# Designing a nanobody against head decoration protein

Target, head decoration protein: MAEITRDINYTTENELVIGVDAKTSNVLPTTATAYKRGDVVVVDGATNVATHPETATGYHAIIAQDVSVEQATSHAASGIEIPVYVGGEFNAFECSVNGTKLDKAGRLLARAYATNAGLSLTLKLPAGIEDK

Starting nanobody, numbered sequentially along the chain: QVQLVESGGGLVQAGGSLRLSCAASGYTSSISFMGWYRQAPGKERELVAGISRSGDFTYYADSVKGRFTISRDNAKNTVYLQMNSLKPEDTAVYYCAAIKSLHGSFGYWGQGTQVTVSS

In silico complex, binder last:
């Protein structure tokens, strides 16, 4: 029964993280937007506020859990942080910008950016899967 | 709506250089990343180089690193691809492309410019 239960958990959180050493941190959300698990986000070094990038580059972290517009707005007003990943290995097919999954070009750019910027995040394709 | 117009293609001997230009017009404030794809006969399109609006991030395919340089003139809404040490394998139609949406889709494409490198 446990295997069936895990199989029907469709949040995809288990498929997003593909390594064993994901590292977490906390960031402030901003108002009037939602965050989805797997979103790449830009984190302002001075304010610790996470925002959605214009492309799948320039990011610093990956959103660890869904946050509704209402929750993000309330948390921003109250100074309450939300969890993010700042290190580890992640399935590029489960990453997104502002809730929309990356396409082939986006996955290429996101993976190249993480390497070029020296992030502790690594975006990978699952074993045996070709990015088409 | 955005239009992309490529120029600078042509015939060149191996070892030579070409500079491609891509001028963007229209609602260009929506463009966050521009790049160059190439397609040789019988092959899939390959992203060769790209540059962010700020210029802080550039991308190069492994096959062109060290030979090609992408640059951007935001005042002219123009992206340049300087191609040095050209090889016959660089022969292709080169397409300028721009990202239309936040998730990385290239939604704007030029009509392409032919680059032919003879041995």
């Amino acid at each position: 029964m446990a295997e069936i239960t895990r199989d029907i958990n469709y949040t995809t959180e288990n498929e997003l993280v593909i390594g064993v050493d994901a590292k977490t941190s906390n960031v402030l959300p901003t108002t009037a937007t939602a965050y989805k698990r797997g979103d790449v986000v830009v984190v302002d070094g001075a304010t610790n506020v996470a925002t959605h990038p214009e492309t799948a580059t320039g990011y610093h972290a990956i959103i660890a859990q869904d946050v509704s517009v209402e929750q993000a707005t309330s948390h921003a007003a109250s100074g309450i942080e939300i969890p993010v990943y700042v290190g580890g290995e992640f399935n590029a097919f489960e990453c997104s910008v502002n809730g929309t999954k990356l396409d082939k070009a986006g996955r290429l750019l996101a993976r190249a950016y993480a390497t070029n910027a020296g992030l502790s995040l690594t975006l990978k394709l699952p074993a045996g899967i070709e990015d088409k | 709506q955005v239009q992309l117009v490529e120029s600078g293609g042509g015939l060149v001997q191996a070892g030579g250089s070409l500079r491609l230009s891509c001028a963007a017009s229209g609602y260009t404030s929506s463009i966050s990343f521009m790049g160059w794809y190439r397609q040789a006969p019988g092959k899939e399109r390959e992203l060769v180089a790209g540059i962010s609006r700020s210029g802080d991030f550039t991308y190069y395919a492994d096959s062109v690193k060290g030979r090609f340089t992408i640059s951007r003139d935001n005042a002219k809404n123009t992206v340049y691809l300087q191609m040095n040490s050209l090889k016959p394998e660089d022969t292709a139609v080169y397409y300028c492309a721009a990202i239309k949406s936040l998730h990385g889709s290239f939604g704007y494409w030029g009509q392409g410019t032919q680059v032919t490198v003879s041995s």

All structures and binding effects described here were computed, not measured.

## Design 1: S52->R and H103->G

The binder's S52, in CDR2, had no steady partner, while H103 in CDR3 lay against target T100 and D103. Predicted binding became stronger, and this design became the parent sequence.

R52 hydrogen-bonded to target T57, and G103 only grazed target V97. The nanobody shifted, bringing framework Y37 against target A105 and L108, with a hydrogen bond to the A105 backbone. Binder F57 lost target A112 and N116, and binder Y59 lost target L108. The new hydrogen bonds may explain the gain, but neither swap was isolated.

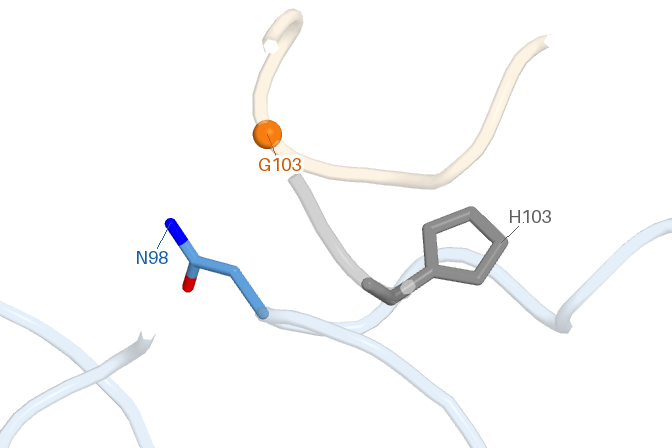
H103->G near target N98, with the old binder laid onto the new pose (old side chain gray, new orange, target blue). These views use one predicted model apiece and draw its polar contacts as dashes; some don't hold up in repeat predictions, and the text doesn't count them.

## Design 2: S32->R and F33->I

In CDR1, S32 brushed target E54 and T55, and F33 rested on target L109. Predicted binding was far weaker, and the complex could not be modelled confidently. Isoleucine may have covered the leucine less well than a broad ring, though arginine could also have been responsible.

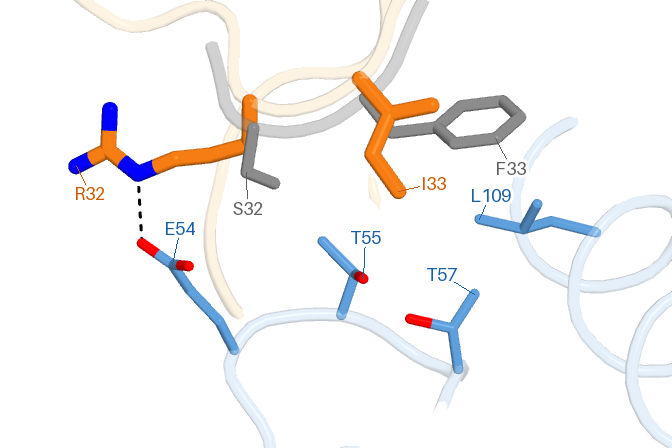
F33->I and S32->R with target E54, T55, T57 and L109.

## Design 3: G107->A

G107 in CDR3 hydrogen-bonded through its backbone to target D103. Adding a methyl group left predicted binding about the same, so the parent stayed.

The pose moved, losing that bond and binder Y37's contacts. Binder S32, L47 and R52 settled against target E54, L108 and T57, respectively, perhaps offsetting the losses.

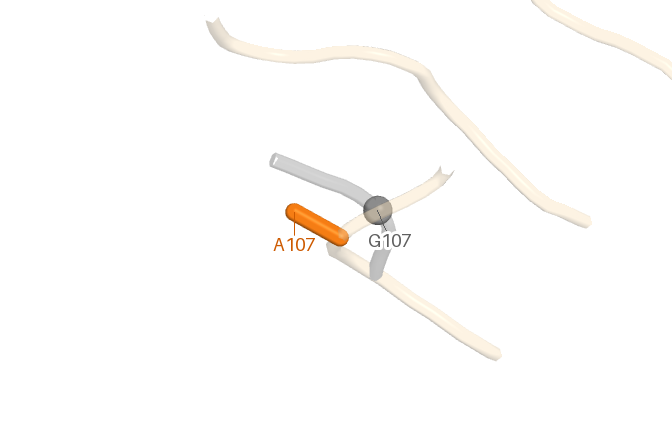
G107->A, with the old binder laid onto the new pose.

## Design 4: F57->N and I99->F

CDR2's F57 lay against target T57 and Y113, and CDR3's I99 against the target's helical A105 and L109. The pair made predicted binding much weaker, with no reliable pose. Losing a ring at 57, crowding the helix at 99, or both could account for it.

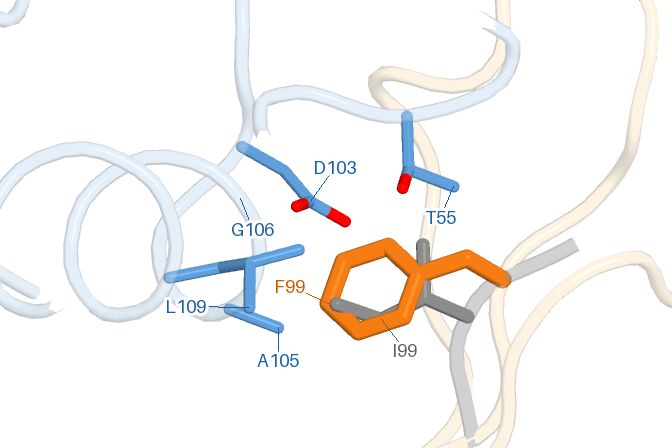
I99->F with target T55, D103, A105, G106 and L109.

## Design 5: R52->H and G103->V

Binder R52 supplied the hydrogen bond to target T57, while binder G103 skimmed target V97. Binding was predicted to be far weaker, and no convincing complex emerged. Histidine may have been too short to keep the bond, and branched valine may have strained CDR3.

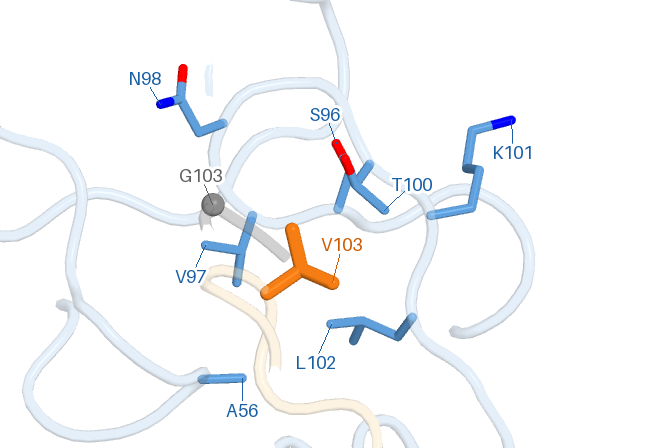
G103->V laid onto the parent's pose, near target V97, N98, T100 and L102.

## Design 6: F57->N, I99->Y and F106->Y

Binder F57 contacted target T57 and Y113, binder I99 met target A105 and L109, and binder F106 just reached target D103. Predicted binding fell sharply, leaving the placement uncertain. As in design 4, asparagine at 57 came with an aromatic at 99, so their effects could not be separated.

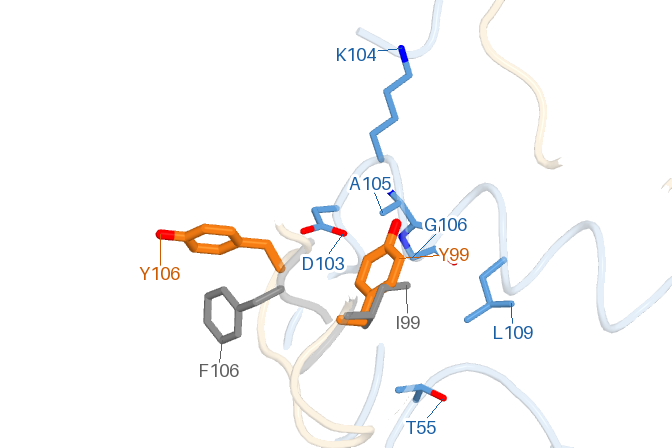
I99->Y and F106->Y laid onto the parent's pose, near target T55, D103, A105 and L109.

## Design 7: S54->G

S54 in CDR2 made no lasting contact with the target. Predicted binding was essentially unchanged, and the swap was not kept. Glycine found no partner either, suggesting that the hydroxyl contributed little.

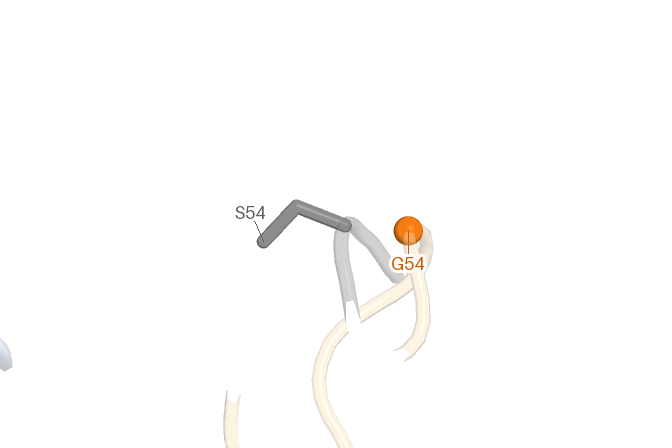
S54->G, with no target residue close enough to draw.

## Design 8: I99->V and G107->N

Binder I99 sat on target A105 and L109, and binder G107's backbone bonded to target D103. Predicted binding held roughly level, and the parent was retained.

V99 only brushed target T55, and N107 had no steady contact. The pose shifted with the same gains and losses elsewhere as in design 3, hinting that replacing G107 drove both rearrangements.

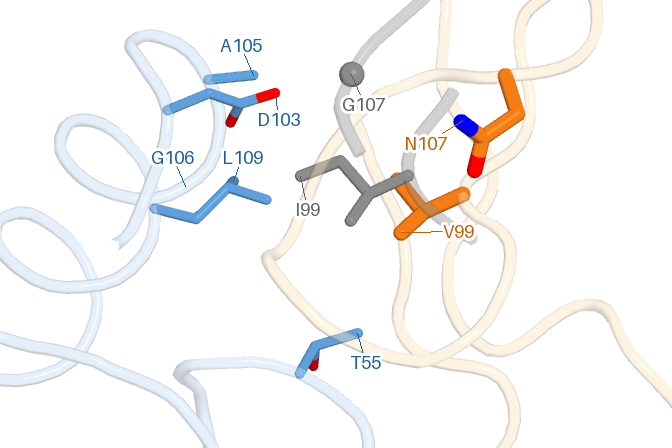
I99->V and G107->N with target T55, D103, A105 and L109.

## Design 9: F106->L

The binder's F106 made only glancing contact with target D103. Leucine gave stronger predicted binding and was carried forward. It touched D103 just as lightly, so the contacts did not explain the gain.

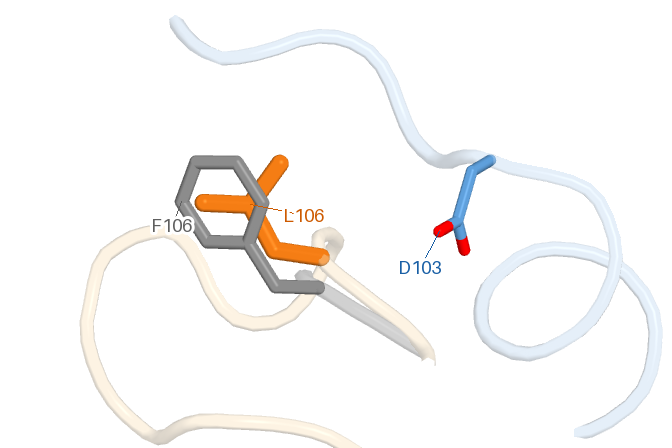
F106->L beside target D103.

## Design 10: I99->V, G103->P and L106->Q

Within CDR3, I99 rested on target A105 and L109, G103 skimmed target E54, V97 and T100, and L106 grazed target D103. Together the swaps weakened predicted binding.

V99 lay against target T55, P103 brushed target T100, and Q106 hydrogen-bonded to the backbone of target K101. That bond apparently could not offset lost helix packing or a loop stiffened by proline.

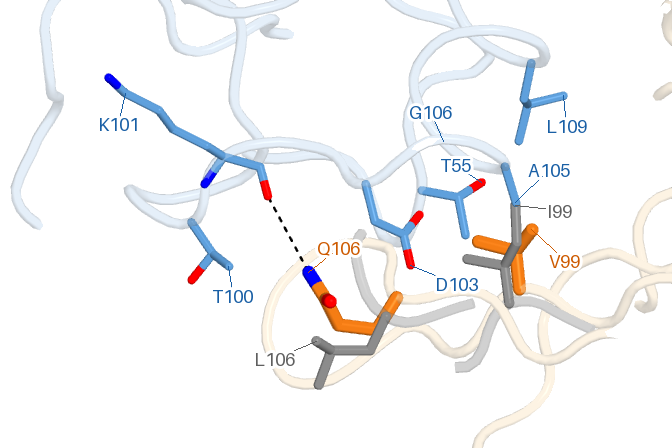
I99->V and L106->Q with target T55, K101, D103, A105 and L109.

## Design 11: S32->G, F33->R and S101->A

Binder S32 and S101 both lightly touched target E54, with S32 also reaching target T55, while binder F33 covered target L109. Much weaker binding was predicted, without a dependable pose. As in design 2, losing the ring on a hydrophobic leucine was a plausible but unisolated cause.

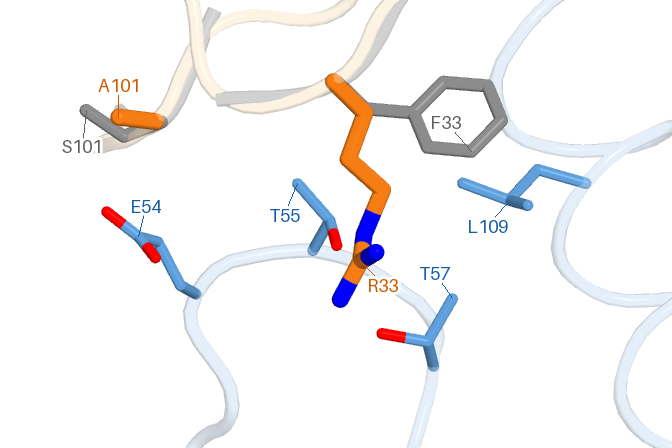
F33->R and S101->A laid onto the parent's pose, near target E54, T55, T57 and L109.

## Design 12: F57->L

The ring of binder F57 leaned on target T57 and Y113. With leucine there, predicted binding was weaker. L57 lost Y113 and scarcely reached T57, suggesting that this site needed an aromatic ring's reach and flat face more than hydrophobicity alone.

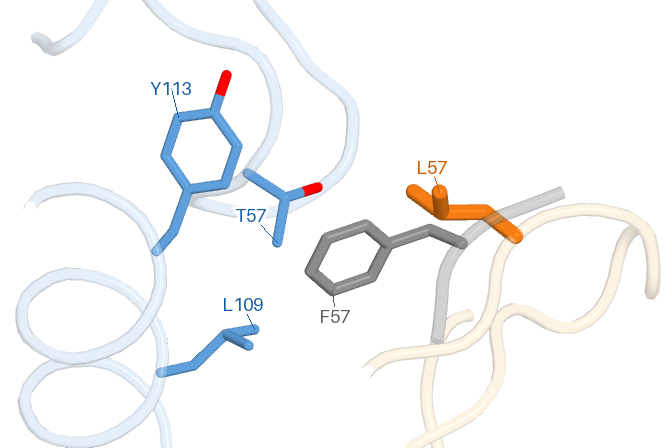
F57->L with target T57, L109 and Y113.

## Design 13: S101->N and G103->V

In CDR3, S101 grazed target E54, and G103 grazed target E54, V97 and T100. Predicted binding came out far weaker. Only the faint V97 contact disappeared, too little to explain the drop. Valine at 103 also featured in design 5, so its branching may have distorted the loop, though it was never tried alone.

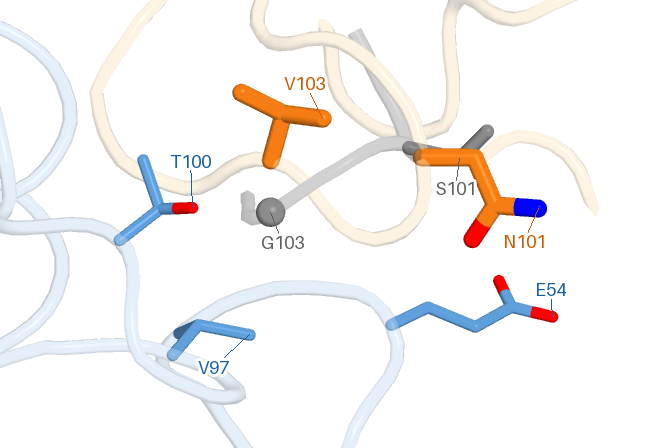
G103->V and S101->N with target E54, V97 and T100.

## Design 14: R52->S, S54->G and G107->D

Binder R52 and G107 hydrogen-bonded to target T57 and D103, respectively, while binder S54 had no steady partner. The combination greatly weakened predicted binding and gave no trustworthy pose. Since S54->G had been neutral alone, the likelier causes were the loss of arginine and a new negative charge beside target D103.

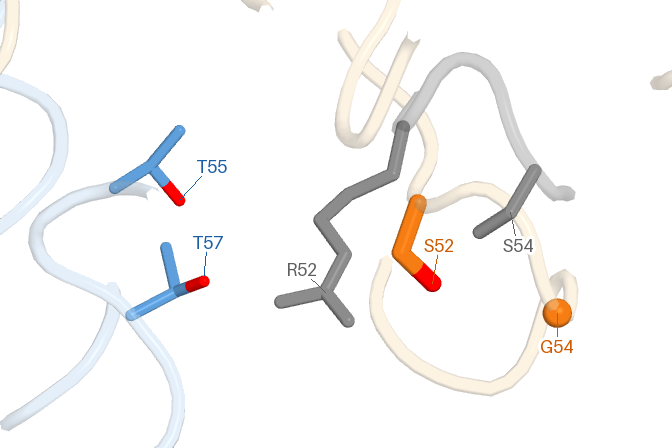
R52->S and S54->G with target T55 and T57.

## Design 15: L106->R

Binder L106 sat just within reach of target D103. Predicted binding strengthened, and arginine joined the parent sequence. Direct contact remained slight, although attraction between arginine and the aspartate could have helped at a distance.

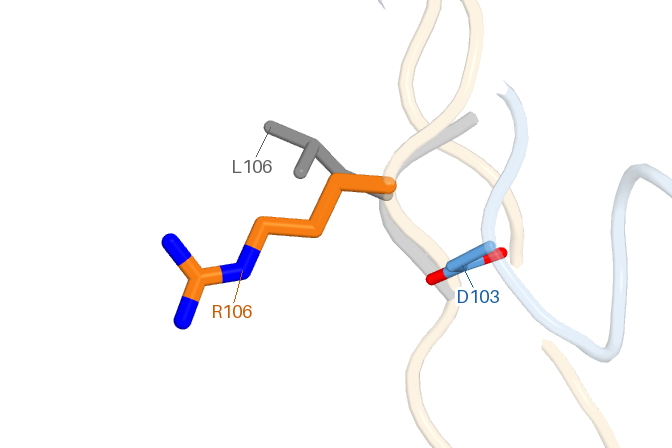
L106->R beside target D103.

## Design 16: G104->T

G104 in CDR3 lightly touched target E54, T55 and V97. This single swap made predicted binding far weaker, and the nanobody could not be placed with confidence. The loop may have needed glycine's backbone freedom, or lacked room for threonine.

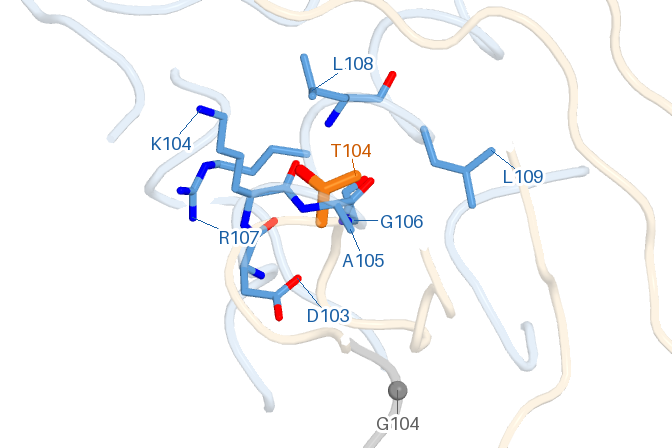
G104->T laid onto the parent's pose, near target D103 through L109.

## Design 17: F57->Y, G103->Q and G107->S

Binder F57 lay on target T57 and Y113, binder G103 brushed target T100, and binder G107's backbone bonded to target D103. Stronger binding was predicted, and all three swaps were kept.

Y57 preserved the ring's contacts, and Q103 had no steady partner, showing that glycine was not essential there. S107 retained the backbone bond and added a side-chain hydrogen bond to target D103. That was the most visible explanation, though the credit could not be divided.

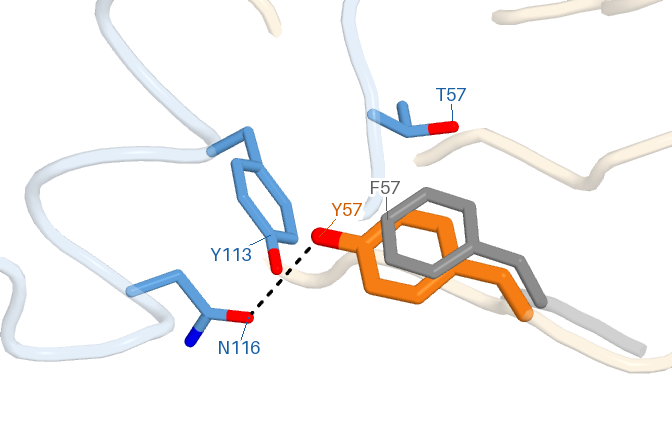
F57->Y with target T57, Y113 and N116.

## Design 18: S107->K

Binder S107 held target D103 through both backbone and hydroxyl. Lysine left predicted binding much weaker, with no reliable complex. Despite its complementary charge, it was probably too long to reproduce serine's close hydrogen bonding.

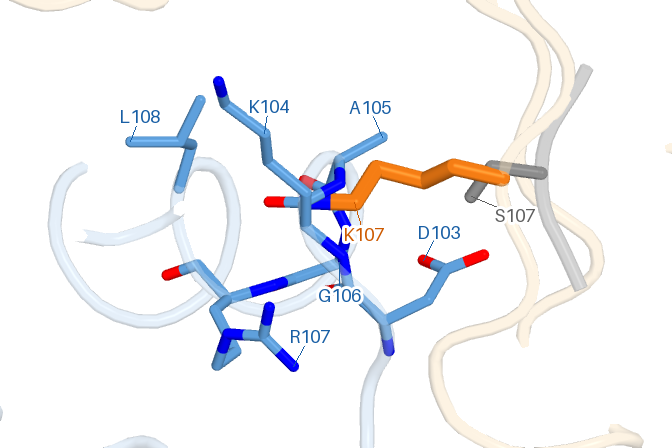
S107->K laid onto the parent's pose, near target D103 through L108.

## The final sequence and what the target favored

Design 17 was the best overall, with far stronger predicted binding than the start and a confidently modelled interface. It carried S52->R, F57->Y, H103->Q, F106->R and G107->S.

Final nanobody: QVQLVESGGGLVQAGGSLRLSCAASGYTSSISFMGWYRQAPGKERELVAGIRRSGDYTYYADSVKGRFTISRDNAKNTVYLQMNSLKPEDTAVYYCAAIKSLQGSRSYWGQGTQVTVSS

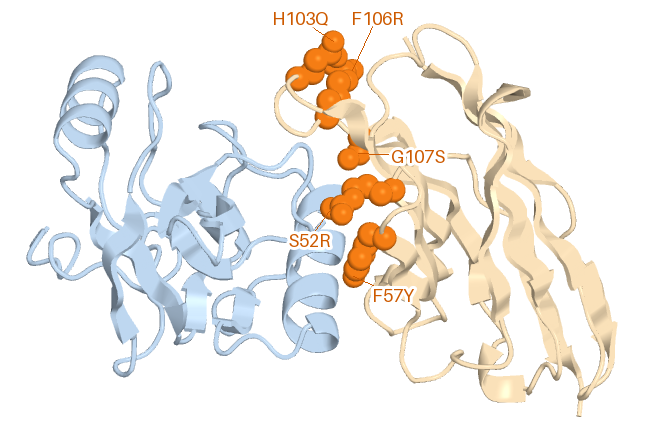
The final complex, with the target pale blue, the binder pale orange and side chains that differ from the start as orange spheres.

The predictions favored a largely aromatic and aliphatic surface against the target's helical face from K104 to N116, supplied by binder F33, Y37, L47, Y57, Y59, I99 and W109. Binder R45 also packed there, despite the like charge of target K104. Position 57 did best with a ring reaching target Y113.

Along the target's loops, they favored polar partners: binder R52 for target T57, and a small hydroxyl side chain at binder 107 for target D103, with arginine nearby at 106. Binder S101 and S105 added packing on target E54 and L102.

Single swaps argued against leucine at binder 57, threonine in place of G104, and lysine at 107. Less certainly, because they came in combinations, the predictions also disfavored losing F33 or R52, aromatics at 99, valine or proline at 103, and aspartate at 107.